The target is a DUF2703 domain-containing protein from Nitrospiraceae, possibly just one domain of it, and the binder is a nanobody of 119 residues. The structures and binding outcomes described here all come from computation, and none has been measured.

Target sequence: MIIEVFYFDGCPSYPKAVEQVQKVLKEERLDLSIDSVPVETHEEALAHRFLRSPTIRVNGLDIEVQARAREDFGLKCRLYQTGGILVGLPDANLIKESLRESLKE

Starting nanobody: QVQLAETGGGLVQPGGARTLSCAASESGVFINYMGWYRQAPGKPRELVAEIAFVGYAEYGDSLKGRFTISRDNAANTVNLQMNNLAPEDTALYYCNAEGLRNYELQHYWGQGTQVTVSS

The two are predicted to dock like this:
């Protein structure tokens, strides 16, 4: 199982997103490392299909199922819908569900 | 509260140039992007340009490379250099910014600055 966190340098949400993934891994008793992938240019954003910062993938799949068809790639903050508001971080349950789904295969 | 201060509007002759400037003075907010929109009488507001924290810029379709946006992250200031101005560029130009306060989305708009291209 591969966990990747894509980000742009200076994104305030990136360190917090890594922290949140680490907490979920601990709760799920998974001993996995997180690959942090910096995205520095617009060309890299297109090549990685980077849906803004942070983007989190489990085995190459975005943790947000409905985002997997999106093509709004860019070097901007990503917004996640959490409890009716837009927040720069994914909800912990979104990460947890993605990890559990990957374990079912 | 409005925290964007716009400068640089005014009257200009056709073919002339203008620089619009906007400074954000909000503390405790990470400014994701800043930009400019414009609205001419009887027309909808349209994107002129926006620029991300990392310096990547996007422009509205109708500008044909005449406008350049730049950003100073240390000053939270955005500048719009407008060249070869024509009467169709006459509009109220609004600075805008999107940011995160405690990771939550915030939007900011300036009051607008008028640019008038006279014949």
């Amino acid at each position: 199982m591969i966990i990747e966190v894509f980000y742009f340098d200076g994104c305030p949400s990136y360190p917090k997103a890594v922290e949140q993934v680490q907490k979920v891994l601990k709760e799920e008793r998974l001993d996995l490392s997180i690959d942090s992938v910096p995205v520095e240019t617009h060309e890299e954003a297109l090549a990685h299909r980077f849906l803004r910062s942070p983007t989190i993938r489990v085995n190459g799949l975005d943790i947000e199922v409905q985002a997997r068809a999106r093509e709004d790639f860019g070097l901007k903050c990503r917004l996640y819908q959490t409890g009716g508001i837009l927040v720069g971080l994914p909800d912990a349950n979104l990460i947890k569900e993605s990890l559990r789904e990957s374990l079912k295969e | 509260q409005v925290q964007l201060a716009e400068t640089g509007g005014g009257l200009v002759q056709p073919g002339g140039a203008r620089t619009l400037s906007c400074a954000a003075s909000e503390s405790g907010v990470f400014i994701n992007y800043m930009g400019w929109y414009r609205q001419a009488p009887g027309k909808p507001r349209e994107l002129v340009a926006e620029i991300a924290f990392v310096g990547y810029a996007e422009y509205g379709d109708s500008l044909k490379g005449r406008f350049t946006i730049s950003r100073d992250n240390a000053a939270n200031t955005v500048n719009l250099q407008m060249n070869n101005l024509a009467p169709e560029d006459t509009a109220l130009y609004y600075c805008n910014a999107e940011g995160l306060r405690n990771y939550e989305l915030q939007h900011y708009w300036g009051q607008g600055t008028q640019v008038t291209v006279s014949s």

Numbering runs sequentially along each chain, without an antibody scheme. The target's site includes the loop residues Phe8, Asp9, Gly10, Pro12, Leu75, Lys76, Cys77, Leu79, Gly88 and Leu89, the helical residues Ser13, Lys16 and His42, and a strand carrying Ile85, Leu86 and Val87.

The nanobody's CDR1 and CDR2 loops sit around target Phe8, Lys76 and Cys77, while CDR3 reaches the strand. Each mutant is made from and compared with the baseline, the best design so far, which at first is the starting nanobody.

## Position 104 in CDR3

Does the p.Glu104Val mutant hold on to the target more tightly? Seemingly not; its predicted grip stays similar. Binder Glu104 rests against target Ile85, and valine does the same. The carbon stem of glutamate may already supply what this hydrophobic neighbor needs, with the charge contributing little. The baseline is unchanged.

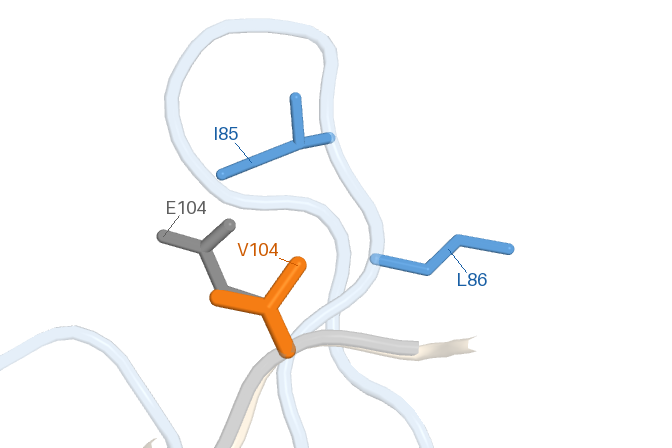
The p.Glu104Val substitution beside target Ile85 and Leu86, with the old side chain gray, the new one orange and target residues blue. These views use one predicted model apiece and draw its polar contacts as dashes; only those that persist from model to model count as bonds in the text.

## Positions 53 and 107

Is p.Phe53Tyr + p.His107Glu a good or a bad idea for binding? A good one, as predicted affinity rises. In CDR2, Phe53 only grazes target Phe8, Asp9 and Gly10, whereas tyrosine settles against Phe8 and Gly10. CDR3 position 107 has no lasting target contact before or after. The better-seated ring is a plausible explanation, though neither substitution is tested alone. Both enter the baseline.

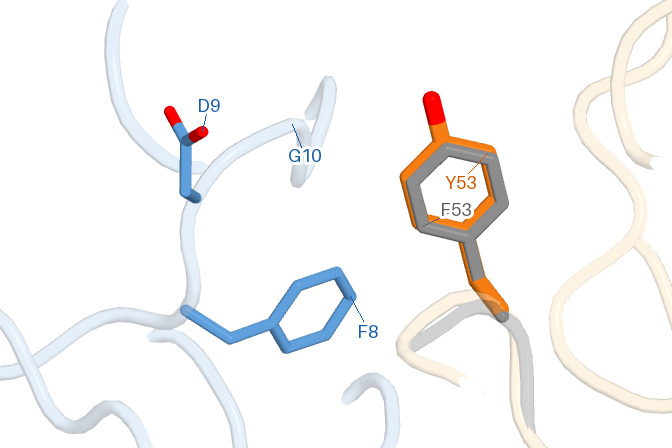
The p.Phe53Tyr substitution with target Phe8, Asp9 and Gly10.

## Positions 32, 50, 53 and 56

Is the p.Asn32Ile + p.Glu50Thr + p.Tyr53His + p.Tyr56Leu mutant a stronger binder? No, it is predicted to be far weaker, with no dependable placement on the target. In the baseline, CDR1 Asn32 hydrogen-bonds to the backbone of target Cys77, and CDR2 Glu50 forms a salt bridge with target Lys76. Isoleucine cannot supply that side-chain bond, and threonine has no charge. The tyrosines lying against target Phe8 and His42 are also replaced, so the cause could be shared. The baseline stays.

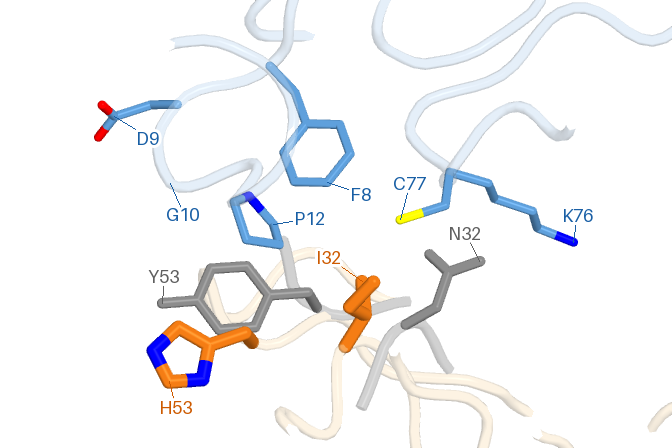
The p.Asn32Ile and p.Tyr53His substitutions near target Phe8, Gly10, Lys76 and Cys77.

## Positions 33, 56, 104 and 105

For binding, is p.Tyr33Val + p.Tyr56Arg + p.Glu104Gly + p.Leu105Ile an upgrade or a downgrade? A large predicted downgrade, and the model finds no convincing complex. The mutant removes CDR1 Tyr33 from target Lys76 and Tyr56 from target His42. In CDR3, Glu104 touches target Ile85, and Leu105 makes a backbone hydrogen bond with target Leu86. A flexible glycine next to a branched isoleucine might unsettle that pairing, but the effects cannot be separated. Nothing carries forward.

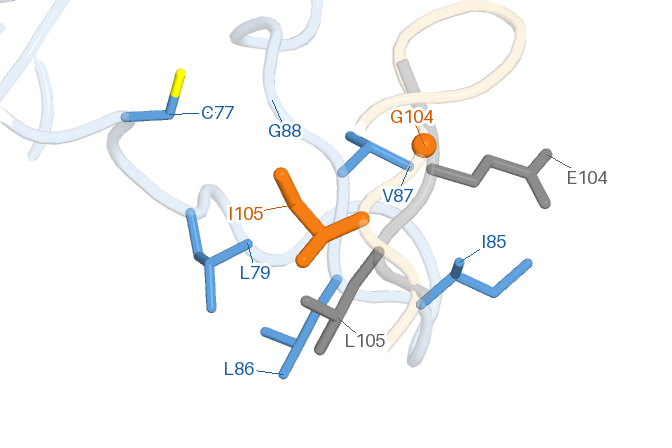
The p.Leu105Ile and p.Glu104Gly substitutions near target Leu79, Ile85 and Leu86.

## Positions 32 and 54

In the model, does p.Asn32Pro + p.Val54Ile tighten or loosen the complex? It loosens it greatly, leaving the binding arrangement uncertain. Proline constrains the CDR1 backbone and cannot reproduce the side-chain bond from Asn32 to target Cys77. In CDR2, isoleucine adds bulk where Val54 meets target Phe8 and Leu75. Proline is the more disruptive change chemically, though crowding may also matter. The baseline is kept.

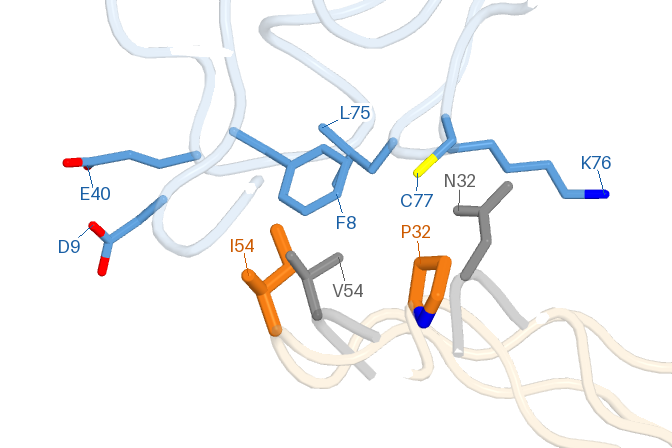
The p.Val54Ile and p.Asn32Pro substitutions near target Phe8, Leu75, Lys76 and Cys77.

## Positions 30, 33, 52 and 98

Taking the baseline as the bar, does p.Phe30Ala + p.Tyr33Phe + p.Ala52Asp + p.Glu98Asp clear it? No, its predicted binding falls far short, and no reliable pose emerges. CDR1 Phe30 covers target Phe8, Pro12 and Cys77, a surface alanine is probably too small to span. Binder Tyr33 loses its hydroxyl beside target Lys76. Aspartates replace CDR2 Ala52, which skims target Leu75 and Lys76, and CDR3 Glu98, which skims target Leu79. No single cause is established, and the mutant is dropped.

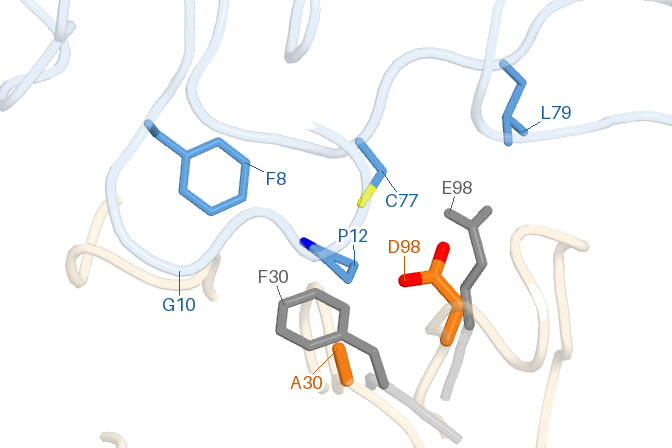
The p.Phe30Ala and p.Glu98Asp substitutions near target Phe8, Pro12, Cys77 and Leu79.

## Positions 33, 98, 103 and 105

Does p.Tyr33Pro + p.Glu98Arg + p.Tyr103Val + p.Leu105Gly give a firmer hold on the target? Seemingly not; the predicted grip loosens sharply, with no trustworthy docking. CDR3 Tyr103 lies against target Ser13, Lys16 and Leu89, and it and Leu105 make backbone bonds to target Gly88 and Leu86, respectively. Valine and glycine offer less surface and may alter the loop's shape. The mutant also loses the ring beside target Lys76 and reverses the charge at binder position 98. The baseline stands.

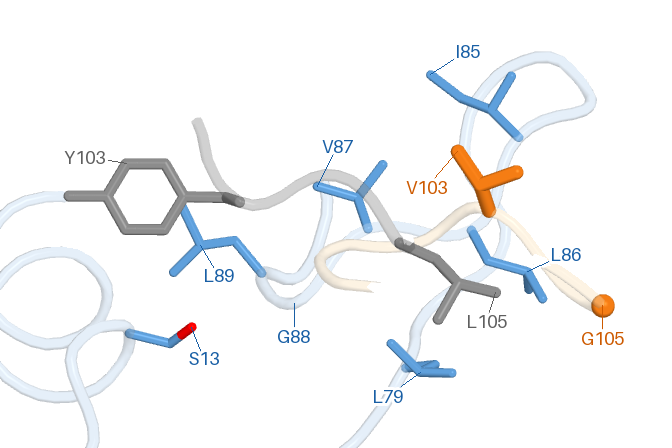
The p.Tyr103Val and p.Leu105Gly substitutions, overlaid on the baseline pose, near target Ser13, Leu79, Leu86, Gly88 and Leu89.

## Positions 32, 53, 100 and 104

Would p.Asn32Val + p.Tyr53Leu + p.Leu100Phe + p.Glu104Lys be a good or a bad idea? A bad one, since predicted binding drops steeply and the pose is unresolved. Valine lacks the polar group with which Asn32 bonds to target Cys77, a possible reason. The binder also loses a ring beside target Phe8, gains one where CDR3 Leu100 meets target Cys77, and reverses the charge beside target Ile85. None of these substitutions is kept.

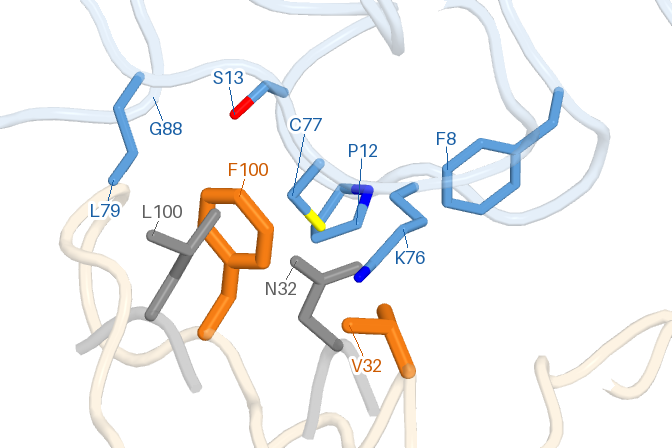
The p.Leu100Phe and p.Asn32Val substitutions near target Lys76, Cys77, Leu79 and Gly88.

## Position 32 in CDR1

Is the p.Asn32Asp mutant a stronger binder? Yes, it is predicted to be stronger. Aspartate has nearly the shape of asparagine and preserves both the packing against target Lys76 and Cys77 and the hydrogen bond to the Cys77 backbone. Its negative charge probably suits that bond and the neighboring lysine, although no new salt bridge appears. Binder Leu100 also gains contact with target Gly88. Asp32 joins the baseline.

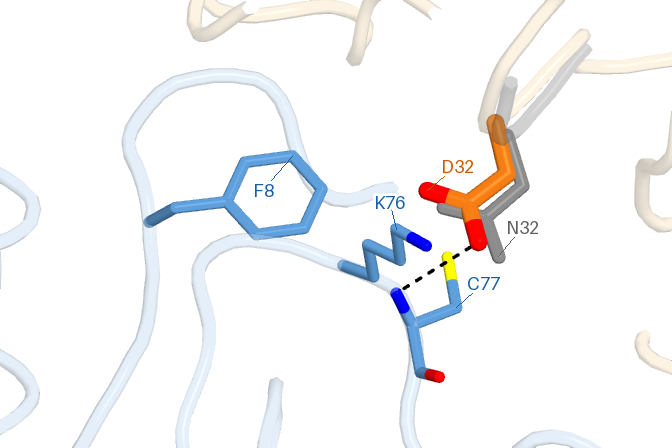
The p.Asn32Asp substitution with target Phe8, Lys76 and Cys77.

## Positions 30, 32, 33 and 56

Is p.Phe30Ile + p.Asp32Thr + p.Tyr33Lys + p.Tyr56Thr an upgrade or a downgrade for binding? A severe predicted downgrade, with no well-defined complex. The binder gives up its aromatic rings against target Phe8, Lys76 and His42. Threonine may lack the reach of Asp32 toward the target Cys77 backbone, and the new Lys33 could repel target Lys76. Any of these may contribute, and the baseline remains.

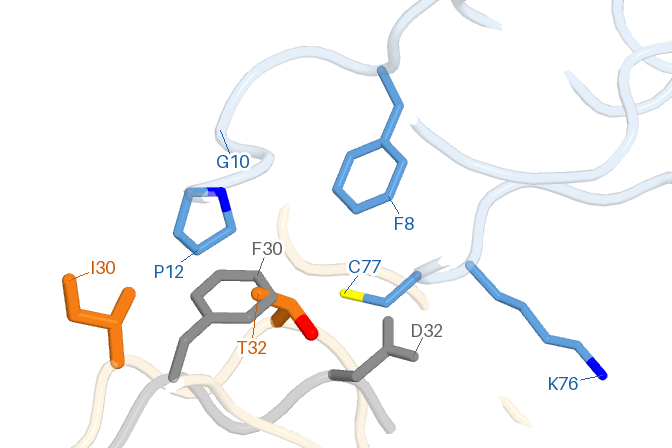
The p.Phe30Ile and p.Asp32Thr substitutions near target Phe8, Pro12, Lys76 and Cys77.

## Positions 56, 100, 103 and 105

Does p.Tyr56Arg + p.Leu100Phe + p.Tyr103Phe + p.Leu105Gln tighten or loosen the modelled complex? It loosens it, though most contacts survive. Binder Arg56 still meets target His42, Phe100 adds contact with target Leu79, and Phe103 loses target Leu89. Gln105 keeps the backbone bond to target Leu86 but puts a polar amide beside leucines, which may be unfavorable. The contacts do not single out a cause, and the baseline is retained.

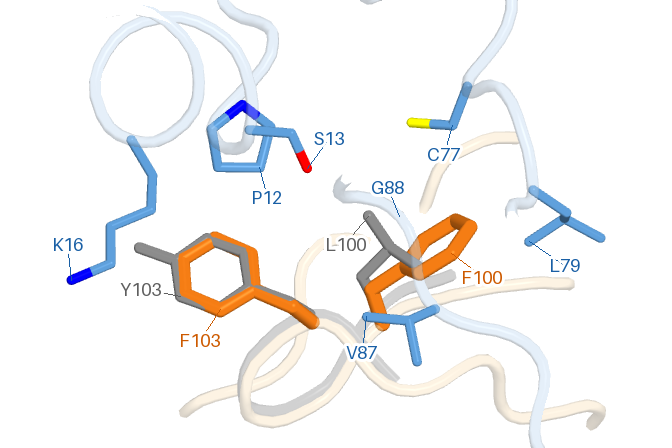
The p.Tyr103Phe and p.Leu100Phe substitutions near target Ser13, Lys16, Cys77, Leu79 and Gly88.

## Positions 52, 98, 101 and 105

Does p.Ala52Val + p.Glu98Phe + p.Arg101Glu + p.Leu105Ala at least reach the baseline's level? Yes, and it is predicted to surpass it. Binder Val52 presses against target Lys76 and Phe98 against target Leu79, where the old residues only brushed them. Ala105 still touches target Leu79 and Leu86 and keeps the backbone bond. CDR3 position 101 makes no stable target contact either way. Improved hydrophobic packing is a reasonable inference, but the gain belongs to the group, and all four enter the baseline.

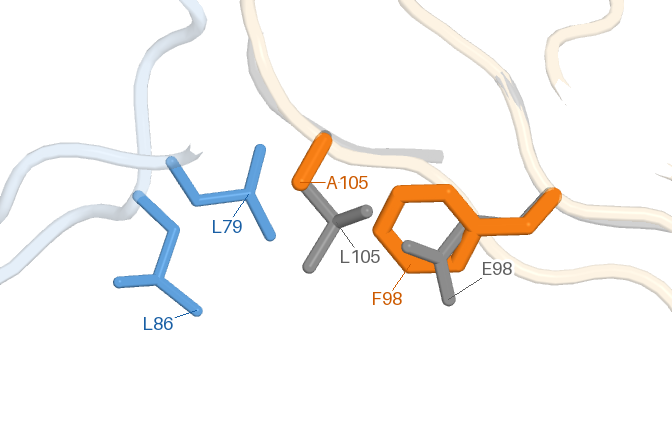
The p.Leu105Ala and p.Glu98Phe substitutions with target Leu79 and Leu86.

## Positions 98 and 104

Does the p.Phe98Glu + p.Glu104Ile mutant grip the target more tightly? Seemingly not; the modelled hold is about the same. Binder position 98 loses its contact with target Leu79, while Ile104 meets target Ile85 just as glutamate does. Either the Phe98 ring contributes little or isoleucine makes up for its loss. The baseline keeps Phe98 and Glu104.

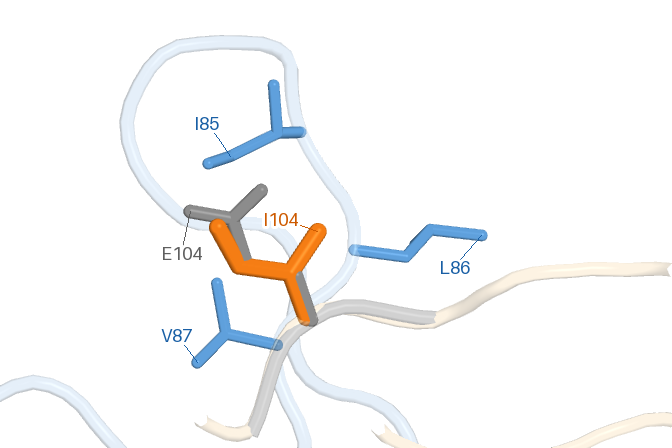
The p.Glu104Ile substitution beside target Ile85, Leu86 and Val87.

## Positions 53 and 105

For binding, is p.Tyr53Glu + p.Ala105Phe a good or a bad idea? A bad one, as predicted affinity falls. Glu53 hardly reaches target Phe8, where tyrosine lies snugly, and binder Val54 loses Phe8 too. Phe105 retains the contacts and backbone bond of alanine, but binder Phe98 comes away from target Leu79, perhaps displaced by the new ring. Either disturbance could explain the decline. The baseline is unchanged.

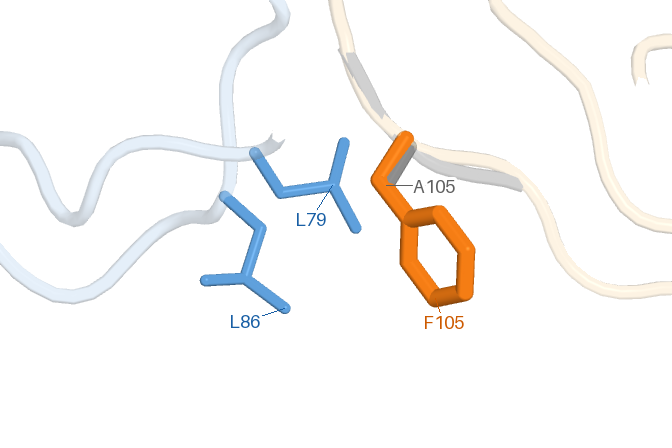
The p.Ala105Phe substitution with target Leu79 and Leu86.

## Position 32 revisited

Is the p.Asp32Ile mutant a stronger binder? No, it is predicted to be much weaker, and its position on the target becomes uncertain. Here one substitution is enough. Isoleucine puts a branched, nonpolar side chain where aspartate sits beside target Lys76 and bonds to the Cys77 backbone. Every mutant with isoleucine, valine, proline or threonine here fares badly, suggesting a need for the shape and polar tip of aspartate or asparagine. Asp32 stays.

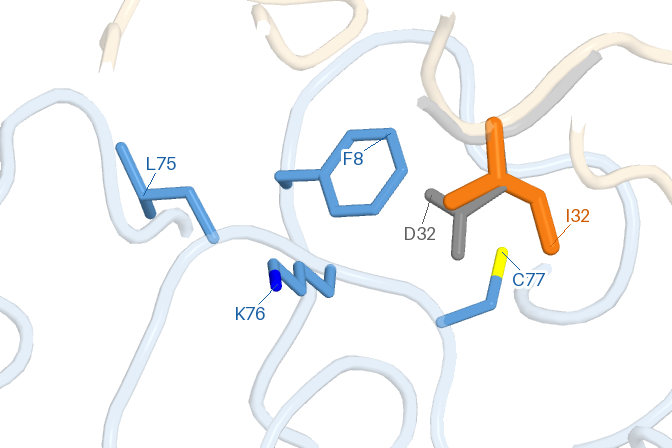
The p.Asp32Ile substitution near target Phe8, Leu75, Lys76 and Cys77.

## Position 103 in CDR3

Is p.Tyr103Phe an upgrade or a downgrade for binding? Neither; it is a predicted sideways move. Phenylalanine keeps the contacts with target Ser13, Lys16 and Leu89 and the backbone bond to Gly88, and it also reaches Pro12. The hydroxyl seems dispensable, which suggests that the earlier decline with Phe103 involved its companion substitutions. Tyr103 remains in the baseline.

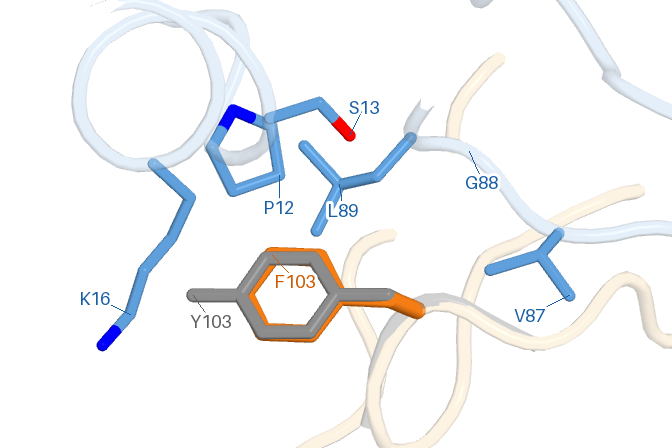
The p.Tyr103Phe substitution with target Pro12, Ser13, Lys16, Gly88 and Leu89.

## Positions 50, 56, 100 and 105

In the model, does p.Glu50Gln + p.Tyr56Leu + p.Leu100Arg + p.Ala105Val tighten or loosen the complex? It loosens it drastically, and no credible pose remains. Neutral glutamine cannot replace the Glu50 salt bridge to target Lys76, and arginine brings a long, charged side chain where Leu100 fits against target Cys77 and Gly88. The binder also loses its ring at target His42 and gains branching beside target Leu86. Their separate effects are unknown, and none is carried forward.

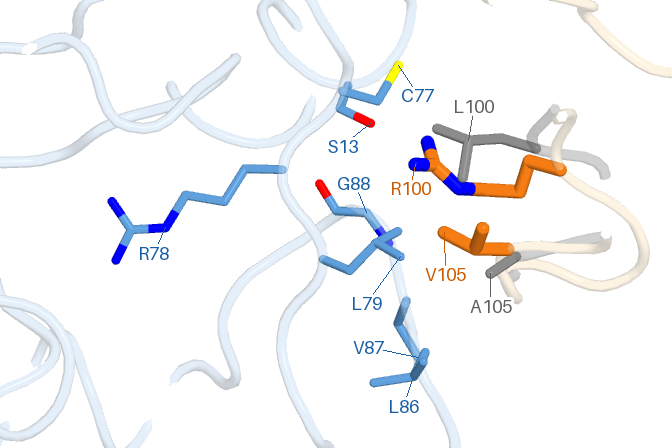
The p.Leu100Arg and p.Ala105Val substitutions, overlaid on the baseline pose, near target Cys77, Leu79, Leu86 and Gly88.

## Positions 32 and 98

With the baseline as the bar, does p.Asp32Asn + p.Phe98Glu clear it? No, its predicted binding falls short. Asn32 keeps the hydrogen bond to target Cys77, but binder Leu100 loses target Gly88, mirroring the earlier gain with aspartate. Glu98 only grazes target Leu79. Since p.Phe98Glu was tolerated alongside Ile104, losing the charge at position 32 is the likelier cause, though it is not isolated here. The baseline holds.

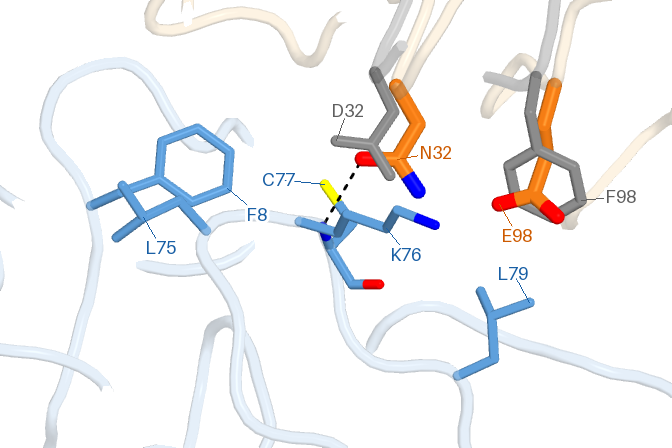
The p.Asp32Asn and p.Phe98Glu substitutions near target Lys76, Cys77 and Leu79.

## Position 104 revisited

Does the p.Glu104Phe mutant hold the target more tightly? Seemingly not; its predicted grip is much the same. The ring keeps the contact with target Ile85 and extends to Val87. As with valine, extra hydrophobic character brings no clear benefit, perhaps because this position is fairly exposed. The baseline keeps Glu104.

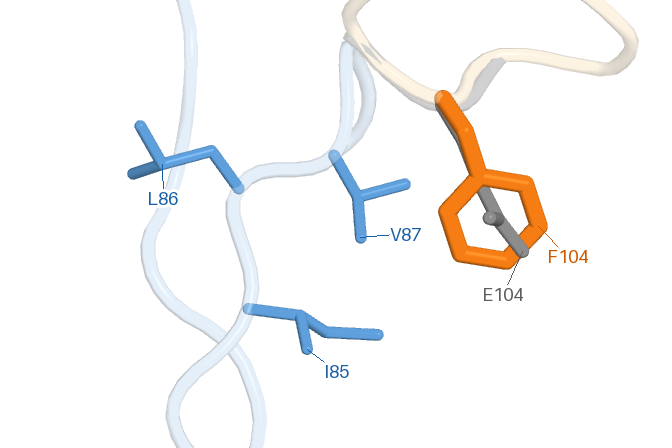
The p.Glu104Phe substitution beside target Ile85, Leu86 and Val87.

## The overall best design

The best design carries p.Asn32Asp + p.Ala52Val + p.Phe53Tyr + p.Glu98Phe + p.Arg101Glu + p.Leu105Ala + p.His107Glu. It is predicted to bind far better than the starting nanobody, and its interface is modelled with confidence.

Final nanobody: QVQLAETGGGLVQPGGARTLSCAASESGVFIDYMGWYRQAPGKPRELVAEIVYVGYAEYGDSLKGRFTISRDNAANTVNLQMNNLAPEDTALYYCNAFGLENYEAQEYWGQGTQVTVSS

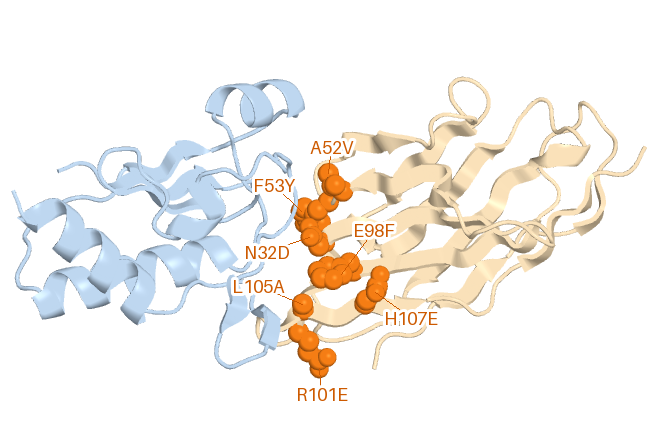
The whole final complex, with the target pale blue, the binder pale orange and side chains that differ from the start shown as orange spheres.

## What this target wants

The clearest predicted preference is at binder position 32, facing target Lys76 and Cys77. Aspartate is favored, asparagine is second best, and isoleucine alone is enough to undo the modelled complex.

The predictions also favor keeping binder Glu50 paired with target Lys76, flanked by Tyr33 and Val52. Aromatic Phe30 and Tyr53, together with Val54, cover target Phe8, while Tyr56 meets target His42. These residues are changed only in combinations, so their individual importance is less certain.

In CDR3, the favored design has Leu100 against target Cys77 and Gly88, and backbone bonds from positions 103 and 105 to target Gly88 and Leu86. Tyrosine or phenylalanine serves at 103. Alanine suffices at 105, next to Phe98 on target Leu79, although that ring may be optional. Position 104 accepts glutamate or several hydrophobic residues with little predicted difference.

The predictions argue against branched side chains or proline at position 32, and against combinations that strip the aromatic contacts or remove negative charge around target Lys76. Added contact alone, as with phenylalanine at 103 or 104, does not ensure better predicted binding.